Engineer: The target is an HPr family phosphocarrier protein from Bacillota, and the binder is an antibody Fv, numbered sequentially along each chain.

Target: MADTVQKKIAFENADAAVEFVNRVQQFPFDVDLKARNMRIDAKSLLGVLSICEEKNIEVEAFGTSDEFVELLAEYTA

Starting design: VH: EVQLVESGGGLVQPGGSLRLSCAASGFTFSDQWMNWVRQAPGKGLEWVGQIKNKADGYTTHYAESVKGRFTISRDDSKNSLYLQMNSLKTEDTAVYYCARGFGVITGTIDYWGQGTTVTVSS VL: DIVMTQTPLSLSVTPGQPASISCKSSQSLEVWFGLAALNWVLQKPGQSPQRLIYEVSMRVSGVPDRFSGSGSGTDFTLKISRVEAEDVGVYYCMQSKSLSTFGQGTKLEIK

Co-folded model of the target and the binder:
Amino acid sequence: MADTVQKKIAFENADAAVEFVNRVQQFPFDVDLKARNMRIDAKSLLGVLSICEEKNIEVEAFGTSDEFVELLAEYTA
Amino acid sequence: EVQLVESGGGLVQPGGSLRLSCAASGFTFSDQWMNWVRQAPGKGLEWVGQIKNKADGYTTHYAESVKGRFTISRDDSKNSLYLQMNSLKTEDTAVYYCARGFGVITGTIDYWGQGTTVTVSS
Amino acid sequence: DIVMTQTPLSLSVTPGQPASISCKSSQSLEVWFGLAALNWVLQKPGQSPQRLIYEVSMRVSGVPDRFSGSGSGTDFTLKISRVEAEDVGVYYCMQSKSLSTFGQGTKLEIK
Repeated sequence: MADTVQKKIAFENADAAVEFVNRVQQFPFDVDLKARNMRIDAKSLLGVLSICEEKNIEVEAFGTSDEFVELLAEYTA
Repeated sequence: EVQLVESGGGLVQPGGSLRLSCAASGFTFSDQWMNWVRQAPGKGLEWVGQIKNKADGYTTHYAESVKGRFTISRDDSKNSLYLQMNSLKTEDTAVYYCARGFGVITGTIDYWGQGTTVTVSS
Repeated sequence: DIVMTQTPLSLSVTPGQPASISCKSSQSLEVWFGLAALNWVLQKPGQSPQRLIYEVSMRVSGVPDRFSGSGSGTDFTLKISRVEAEDVGVYYCMQSKSLSTFGQGTKLEIK
């Protein structure tokens, strides 16, 4: 897949996860999270809240930008 | 870009069988739950069933209208979803859509194929 | 089974005027406090369905902000603030709390 970005992240708490979802919605490309062998839409509050306590969350994004890379860096595990 | 391409539709007589396929690309197919949704001519959307991913045991669920006659399966090595339809009835005439979603918790159906047409008629 | 009921089943709207579609579920769609598994799907003439809104009010990327969703529990509404010609099609609500169920659809036409 062209322009696929992969990175490991973690959320300090549920509030951080909500903030992440709100910020990731700004990007036009798909962003997935993987945890516990589950794949969820990073733009879904219901999905992200269901896995926000996991320590091993992998981001798989199907696009990128400087702003997106900076966002991921704030949540890097 | 997510792509879902259905195939295998056609004309079949009542009581017959037909097997639909859906080729998936642009995402990690093996991680996703997959659905079939149908639409009879001039009618609304009707969910047919789903199959979960490997982590959830490939568990299937069906609408009551098709339970016992339809079987959903998948081959993750081929990025393919299947619908085996047996004992077909004229009311099964519809466009059948392959749809991605419900990979976790309360996910939604987020991507749809172009559909393949099944006509059950004598 | 969670039954989804839409009203009206048909709308004819003058361009630039608002439209409103109601969706009621037979059971609460709440999954998390303040969050419900209610979605809106649009099928334009001759096209496959496409997701419009999820989680009651979250617009899919590229959906114009004239579309808004609201509601909670068992009562939900889709509003189009100013209908345009490209909005023609059939709108379905869909619950995703327990498997998936669609409303009957609301056909939006331009008059």

What is the site like?

Analyst: It includes the target's helical residues Asn22, Gln25, Leu45, Leu46 and Leu49, strand residues Asp32, Arg39 and Asp41, and loop residues Asp30, Lys43 and Ser44. Every structure and outcome here is a computed view of the interface, not a laboratory measurement. Each variant is compared with the template, the best design so far.

Engineer: Light-chain Met58 rests against target Gln25. With Met58→Arg, would you predict a stronger or weaker binder?

Analyst: Much stronger, and this becomes the template. Arginine keeps that contact and hydrogen-bonds to target Asn22 and Gln25, while the backbone of light-chain Arg59 also bonds to that glutamine. This polar network apparently outweighs two lost salt bridges, from heavy-chain Asp31 to target Lys34 and light-chain Arg51 to target Asp41.

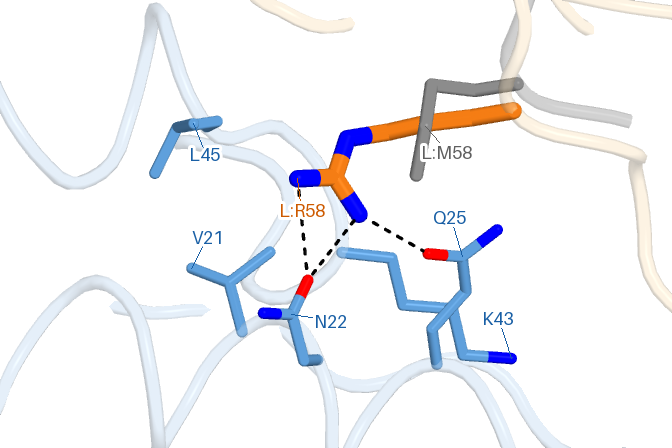
Light-chain Met58→Arg, with the old side chain gray, the new one orange, and target residues including Asn22 and Gln25 blue. In every panel, a dashed line is a polar contact in that particular model; the text counts only contacts that most of the models share.

Engineer: Heavy-chain Phe102 lies against target Asp32, Arg39, Ile40 and Asp41. Could Phe102→Arg cost the binder some grip?

Analyst: No, the predicted grip tightens, and the mutation joins the template. Arginine forms salt bridges with target Asp32 and Asp41 and bonds to the backbone of target Val31, although heavy-chain Tyr111 loses target Asp30. A positive charge probably suits this acidic patch better than a nonpolar ring.

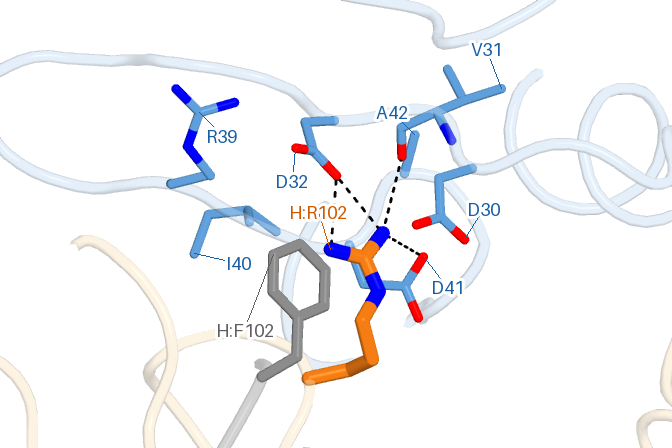
Heavy-chain Phe102→Arg beside target Val31, Asp32 and Asp41.

Engineer: Heavy-chain Thr28 touches target Arg39. Is Thr28→Asn harmful or helpful?

Analyst: Neither, by prediction, so the template stands. Asparagine only grazes that arginine, suggesting the contact matters little.

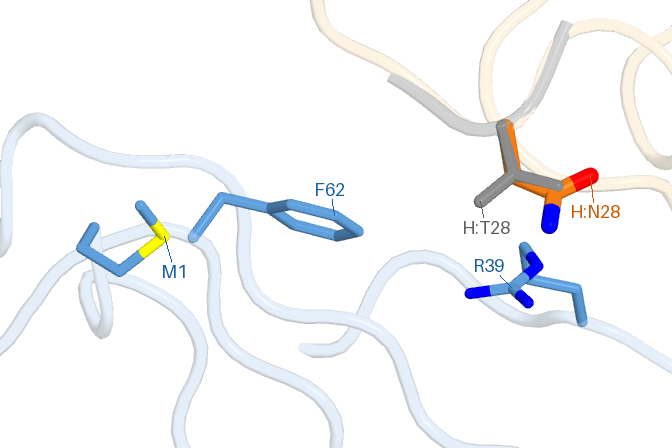
Heavy-chain Thr28→Asn near target Met1, Arg39 and Phe62.

Engineer: Light-chain Glu55 hydrogen-bonds to target Ser44 and the backbone of target Leu45 and Leu46, nestling against all three. How would Glu55→Phe change engagement?

Analyst: It greatly weakens predicted engagement, and no reliable binding arrangement emerges. Glutamate probably accepts bonds from exposed backbone amides at the start of a helix, which phenylalanine cannot do.

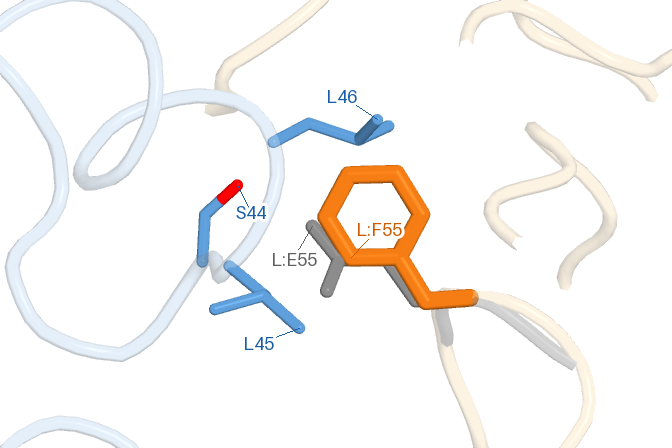
Light-chain Glu55→Phe, overlaid on the template's pose, with target Ser44, Leu45 and Leu46.

Engineer: Light-chain Arg58 bonds to target Asn22 and Gln25 and now also touches target Leu45. Would Arg58→Ser make a stronger or weaker binder?

Analyst: Much weaker, as modelled. Serine makes no lasting contact and the binder shifts, with light-chain Tyr54 and Glu55 losing their packing against target Gln25 and Leu45, respectively. Serine is probably too short to reach arginine's partners.

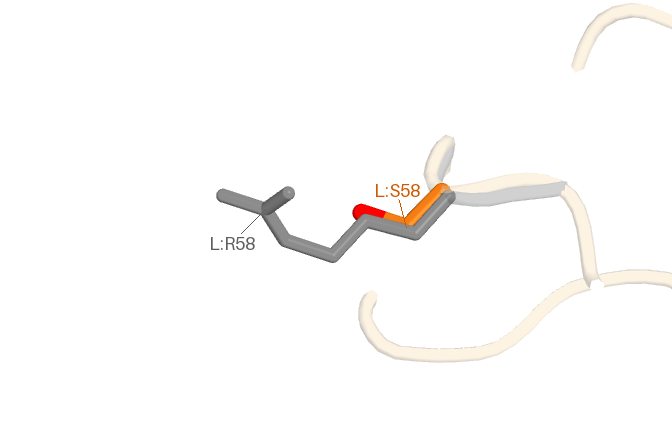
Light-chain Arg58→Ser, with the template binder overlaid on the new pose and no target residue close enough to draw.

Engineer: Light-chain Val31 meets target Leu46. Could Val31→Trp loosen the grip?

Analyst: No, the predicted grip stays about the same, and valine remains. Tryptophan touches the same leucine, so its extra bulk seems to add nothing.

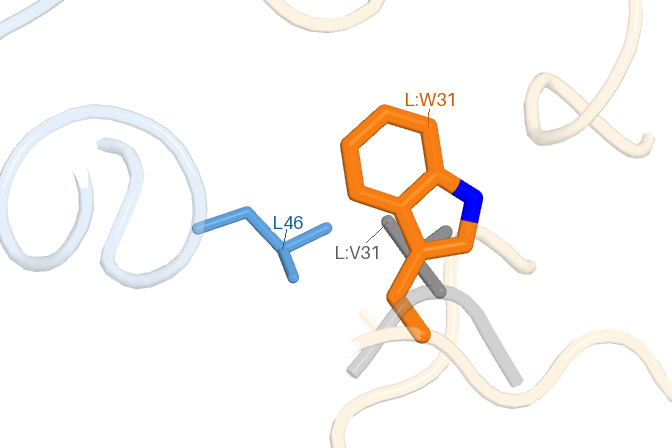
Light-chain Val31→Trp beside target Leu46.

Engineer: Heavy-chain Ile105 sits against target Ser50. Does Ile105→Phe hurt or help?

Analyst: Neither, the prediction suggests, so it is not kept. Phenylalanine contacts target Leu46 instead, apparently an even trade.

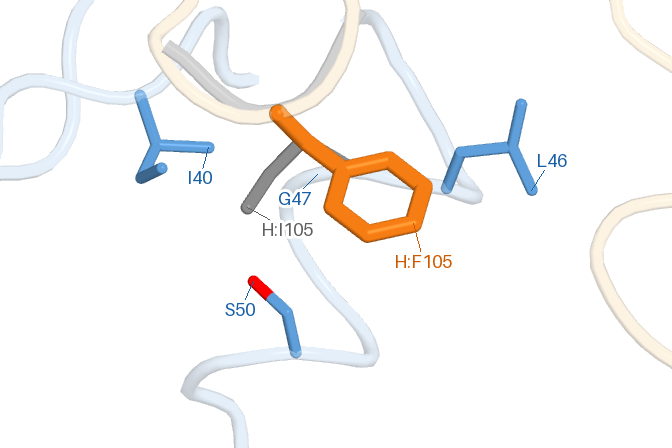
Heavy-chain Ile105→Phe near target Leu46 and Ser50.

Engineer: Light-chain Tyr54, in the framework, lies against target Gln25 and Lys43 and bonds to that lysine's backbone. What would Tyr54→Asn do to engagement?

Analyst: Predicted engagement falls sharply. Asparagine has no stable hold on the target, and heavy-chain Thr28 loses target Arg39. Tyrosine's ring probably both supplies packing and carries its hydroxyl within reach of the backbone.

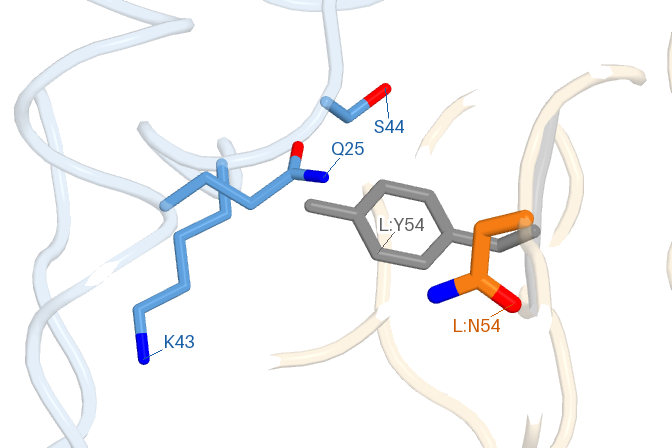
Light-chain Tyr54→Asn with target Gln25, Lys43 and Ser44.

Engineer: Light-chain Arg58 reaches target Asn22, Gln25 and Leu45. With Arg58→Ala, would you expect stronger or weaker binding?

Analyst: Weaker binding is expected. Alanine merely brushes target Gln25, which also loses its bond to light-chain Arg59. Light-chain Tyr54 switches from packing against that glutamine to hydrogen-bonding with it, apparently too little to replace arginine's network.

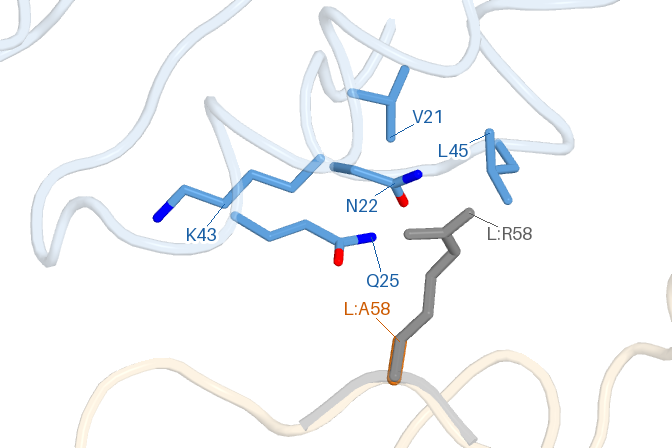
Light-chain Arg58→Ala near target Asn22, Gln25 and Leu45.

Engineer: Light-chain Glu55 holds target Ser44 and the adjoining backbone. Could Glu55→Arg cost some grip?

Analyst: Yes, the computed grip loosens greatly, and the binder cannot be placed with confidence. Arginine donates hydrogen bonds where the target likely needs an acceptor, and its charge is poorly suited to the partly positive start of a helix.

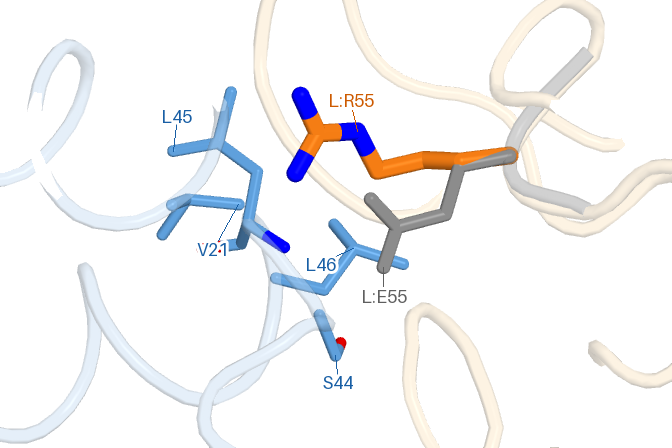
Light-chain Glu55→Arg, overlaid on the template's pose, with target Val21, Ser44, Leu45 and Leu46.

Engineer: Heavy-chain Gln32 skims target Asp32 and Arg39. Is Gln32→Leu harmful or helpful?

Analyst: Neither, as predicted here, and glutamine stays. Leucine only skims target Arg39, while heavy-chain Val104 gains contact with target Ile40. The position seems peripheral.

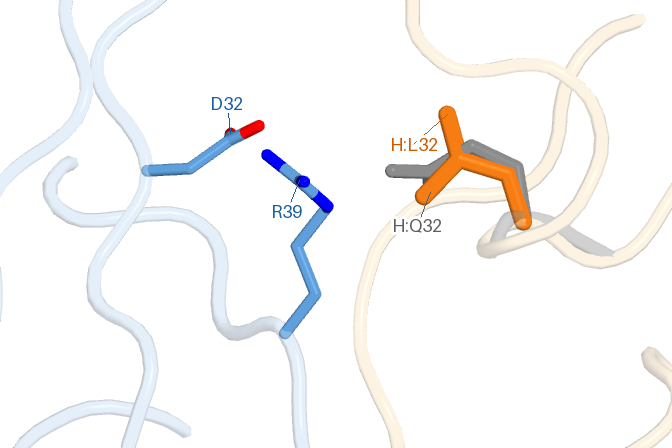
Heavy-chain Gln32→Leu near target Asp32 and Arg39.

Engineer: Heavy-chain Arg100 forms a salt bridge with target Asp30. How would Arg100→Ser alter engagement?

Analyst: It severely weakens modelled engagement, leaving no dependable pose. Short, neutral serine cannot make that bridge. Arginine may also offset repulsion between target Asp30 and nearby heavy-chain Asp110.

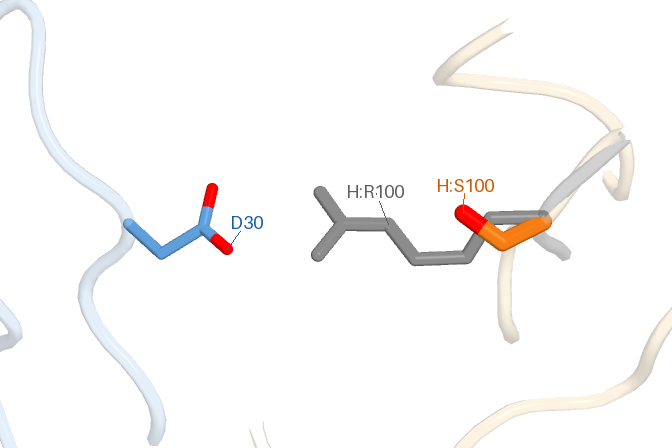
Heavy-chain Arg100→Ser, overlaid on the template's pose, with target Asp30.

Engineer: Light-chain Leu35 nestles against target Leu45 and Leu46. Would Leu35→Tyr give a stronger or weaker binder?

Analyst: A much weaker one, by prediction. Tyrosine keeps both contacts and adds target Leu49, but target Gln25 loses its packing with light-chain Tyr54 and its bond to light-chain Arg59. The larger ring may disturb the neighbouring fit.

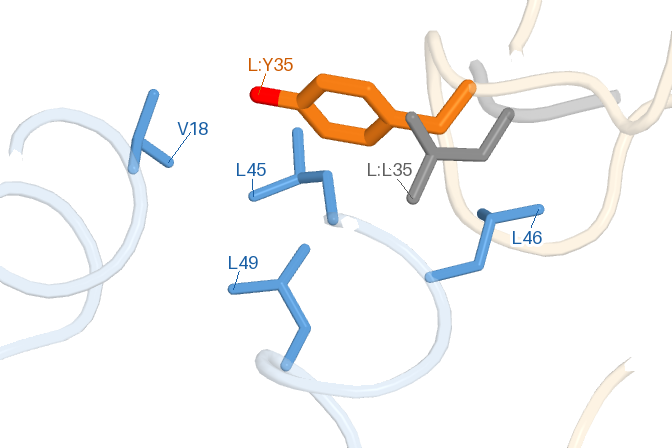
Light-chain Leu35→Tyr among target Val18, Leu45, Leu46 and Leu49.

Engineer: Heavy-chain Asp31 touches target Arg39 and forms a salt bridge with it. Could Asp31→Pro weaken the grip?

Analyst: No, the predicted grip is much as before, and the template is unchanged. Proline still touches the arginine, though the bridge and the heavy-chain Thr28 contact disappear. That bridge may be exposed to water, where charge pairs often contribute little.

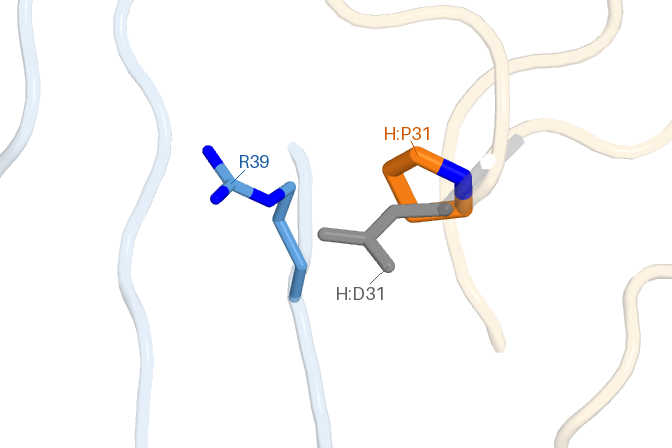
Heavy-chain Asp31→Pro beside target Arg39.

Engineer: Light-chain Arg58 bonds to target Asn22 and Gln25 and leans on target Leu45. Does Arg58→His harm or help?

Analyst: It is predicted to do considerable harm. Histidine bonds to target Gln25, as light-chain Tyr54 now does, but misses the other two partners, and the light-chain Arg59 bond is lost. Arginine's reach seems important, though the contacts do not explain why histidine costs more than alanine.

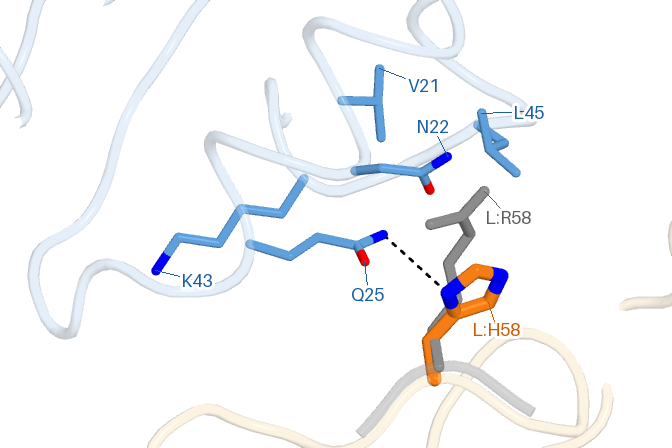
Light-chain Arg58→His with target Asn22, Gln25 and Leu45.

Engineer: Heavy-chain Gly107 has no persistent contact with the target. How would Gly107→Asn affect engagement?

Analyst: It strengthens predicted engagement and enters the template. Asparagine makes no persistent contact either. Heavy-chain Val104 trades target Met38 for Ile40, and heavy-chain Arg102 loses its bond to the backbone of target Val31. These changes do not explain the gain, though replacing flexible glycine might steady the CDR-H3 loop.

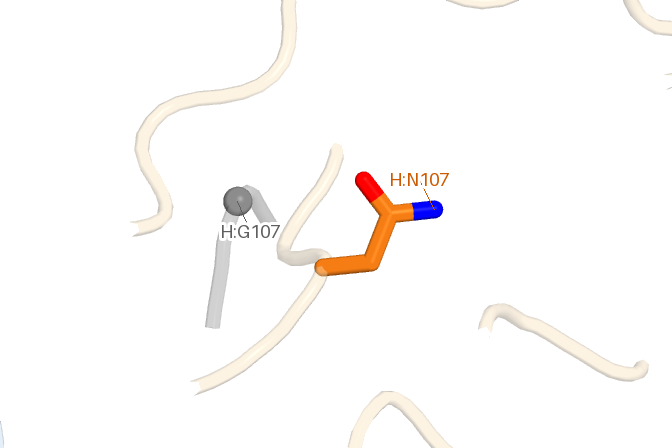
Heavy-chain Gly107→Asn, with no target residue close enough to draw.

Engineer: Light-chain Glu55 both bonds to and lies against target Ser44, Leu45 and Leu46. Would you call Glu55→Val stronger or weaker?

Analyst: Far weaker in the prediction, with no trustworthy placement. Valine might seem suited to the leucines, but like phenylalanine and arginine, its side chain cannot accept the hydrogen bonds this spot appears to require.

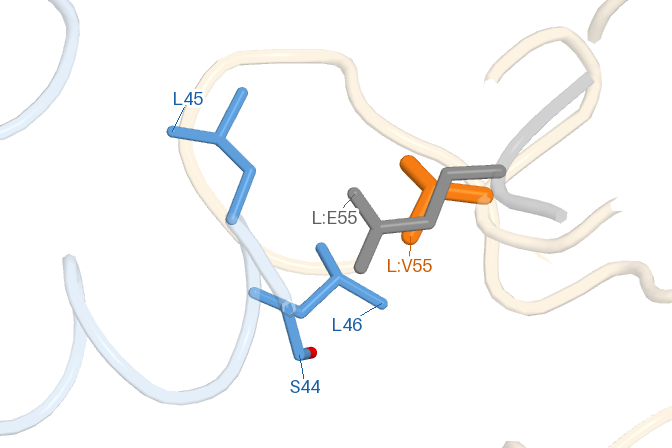
Light-chain Glu55→Val with target Ser44, Leu45 and Leu46.

Engineer: Heavy-chain Arg102 pairs with target Asp32 and Asp41. Could Arg102→Leu cost the binder some grip?

Analyst: Yes, the predicted grip loosens greatly. Leucine still touches target Asp41, but both salt bridges go, as does a bond from light-chain Ser61 to the backbone of target Gln26. As with phenylalanine, nonpolar contact seems a poor substitute for charge here.

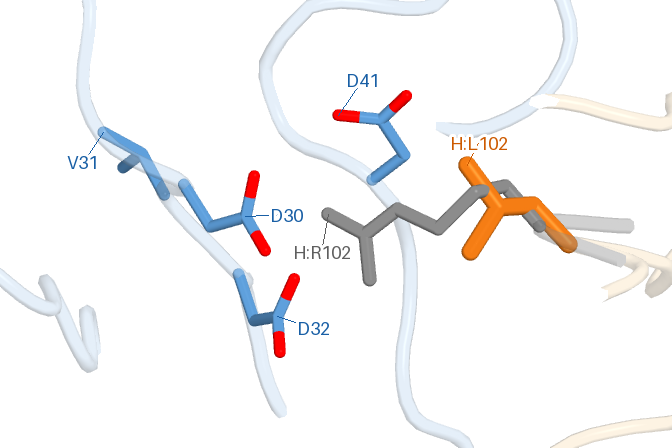
Heavy-chain Arg102→Leu near target Asp32 and Asp41.

Engineer: Which design comes out best overall?

Analyst: The one carrying light-chain Met58→Arg with heavy-chain Phe102→Arg and Gly107→Asn. It is predicted to bind far better than the start, and its interface is modelled with confidence.

Final design: VH: EVQLVESGGGLVQPGGSLRLSCAASGFTFSDQWMNWVRQAPGKGLEWVGQIKNKADGYTTHYAESVKGRFTISRDDSKNSLYLQMNSLKTEDTAVYYCARGRGVITNTIDYWGQGTTVTVSS VL: DIVMTQTPLSLSVTPGQPASISCKSSQSLEVWFGLAALNWVLQKPGQSPQRLIYEVSRRVSGVPDRFSGSGSGTDFTLKISRVEAEDVGVYYCMQSKSLSTFGQGTKLEIK

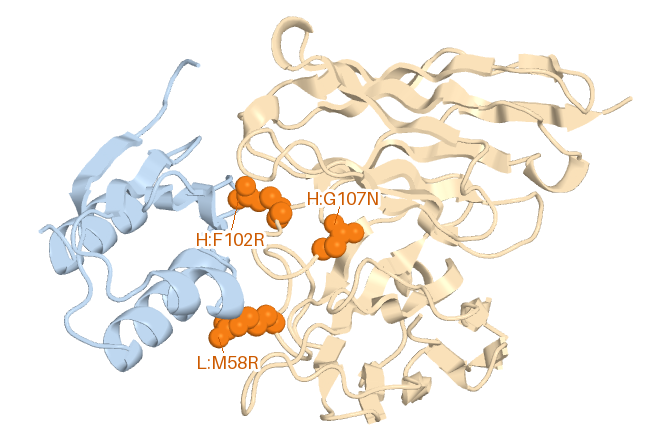
The whole final complex, with the target pale blue, the binder pale orange, and side chains that differ from the start as orange spheres.

Engineer: So what does this target want from a binder?

Analyst: On the heavy chain, the predictions favor arginines at 100 and 102, facing target Asp30, Asp32 and Asp41, and asparagine over glycine at 107. On the light chain, they favor a hydrogen-bond acceptor, Glu55, at target Ser44 and the adjoining backbone; a long donor, Arg58, for target Asn22 and Gln25; aromatic Tyr54 at target Lys43; and moderately sized, nonpolar Leu35 against the target's leucines.

Heavy-chain 28, 31, 32 and 105 and light-chain 31 each tolerate the one mutation tried, without gain. The predictions argue against removing either heavy-chain positive charge, shortening light-chain 54 or 58, making light-chain 55 nonpolar or positive, or putting a bulky ring at light-chain 35, even when it touches more of the target.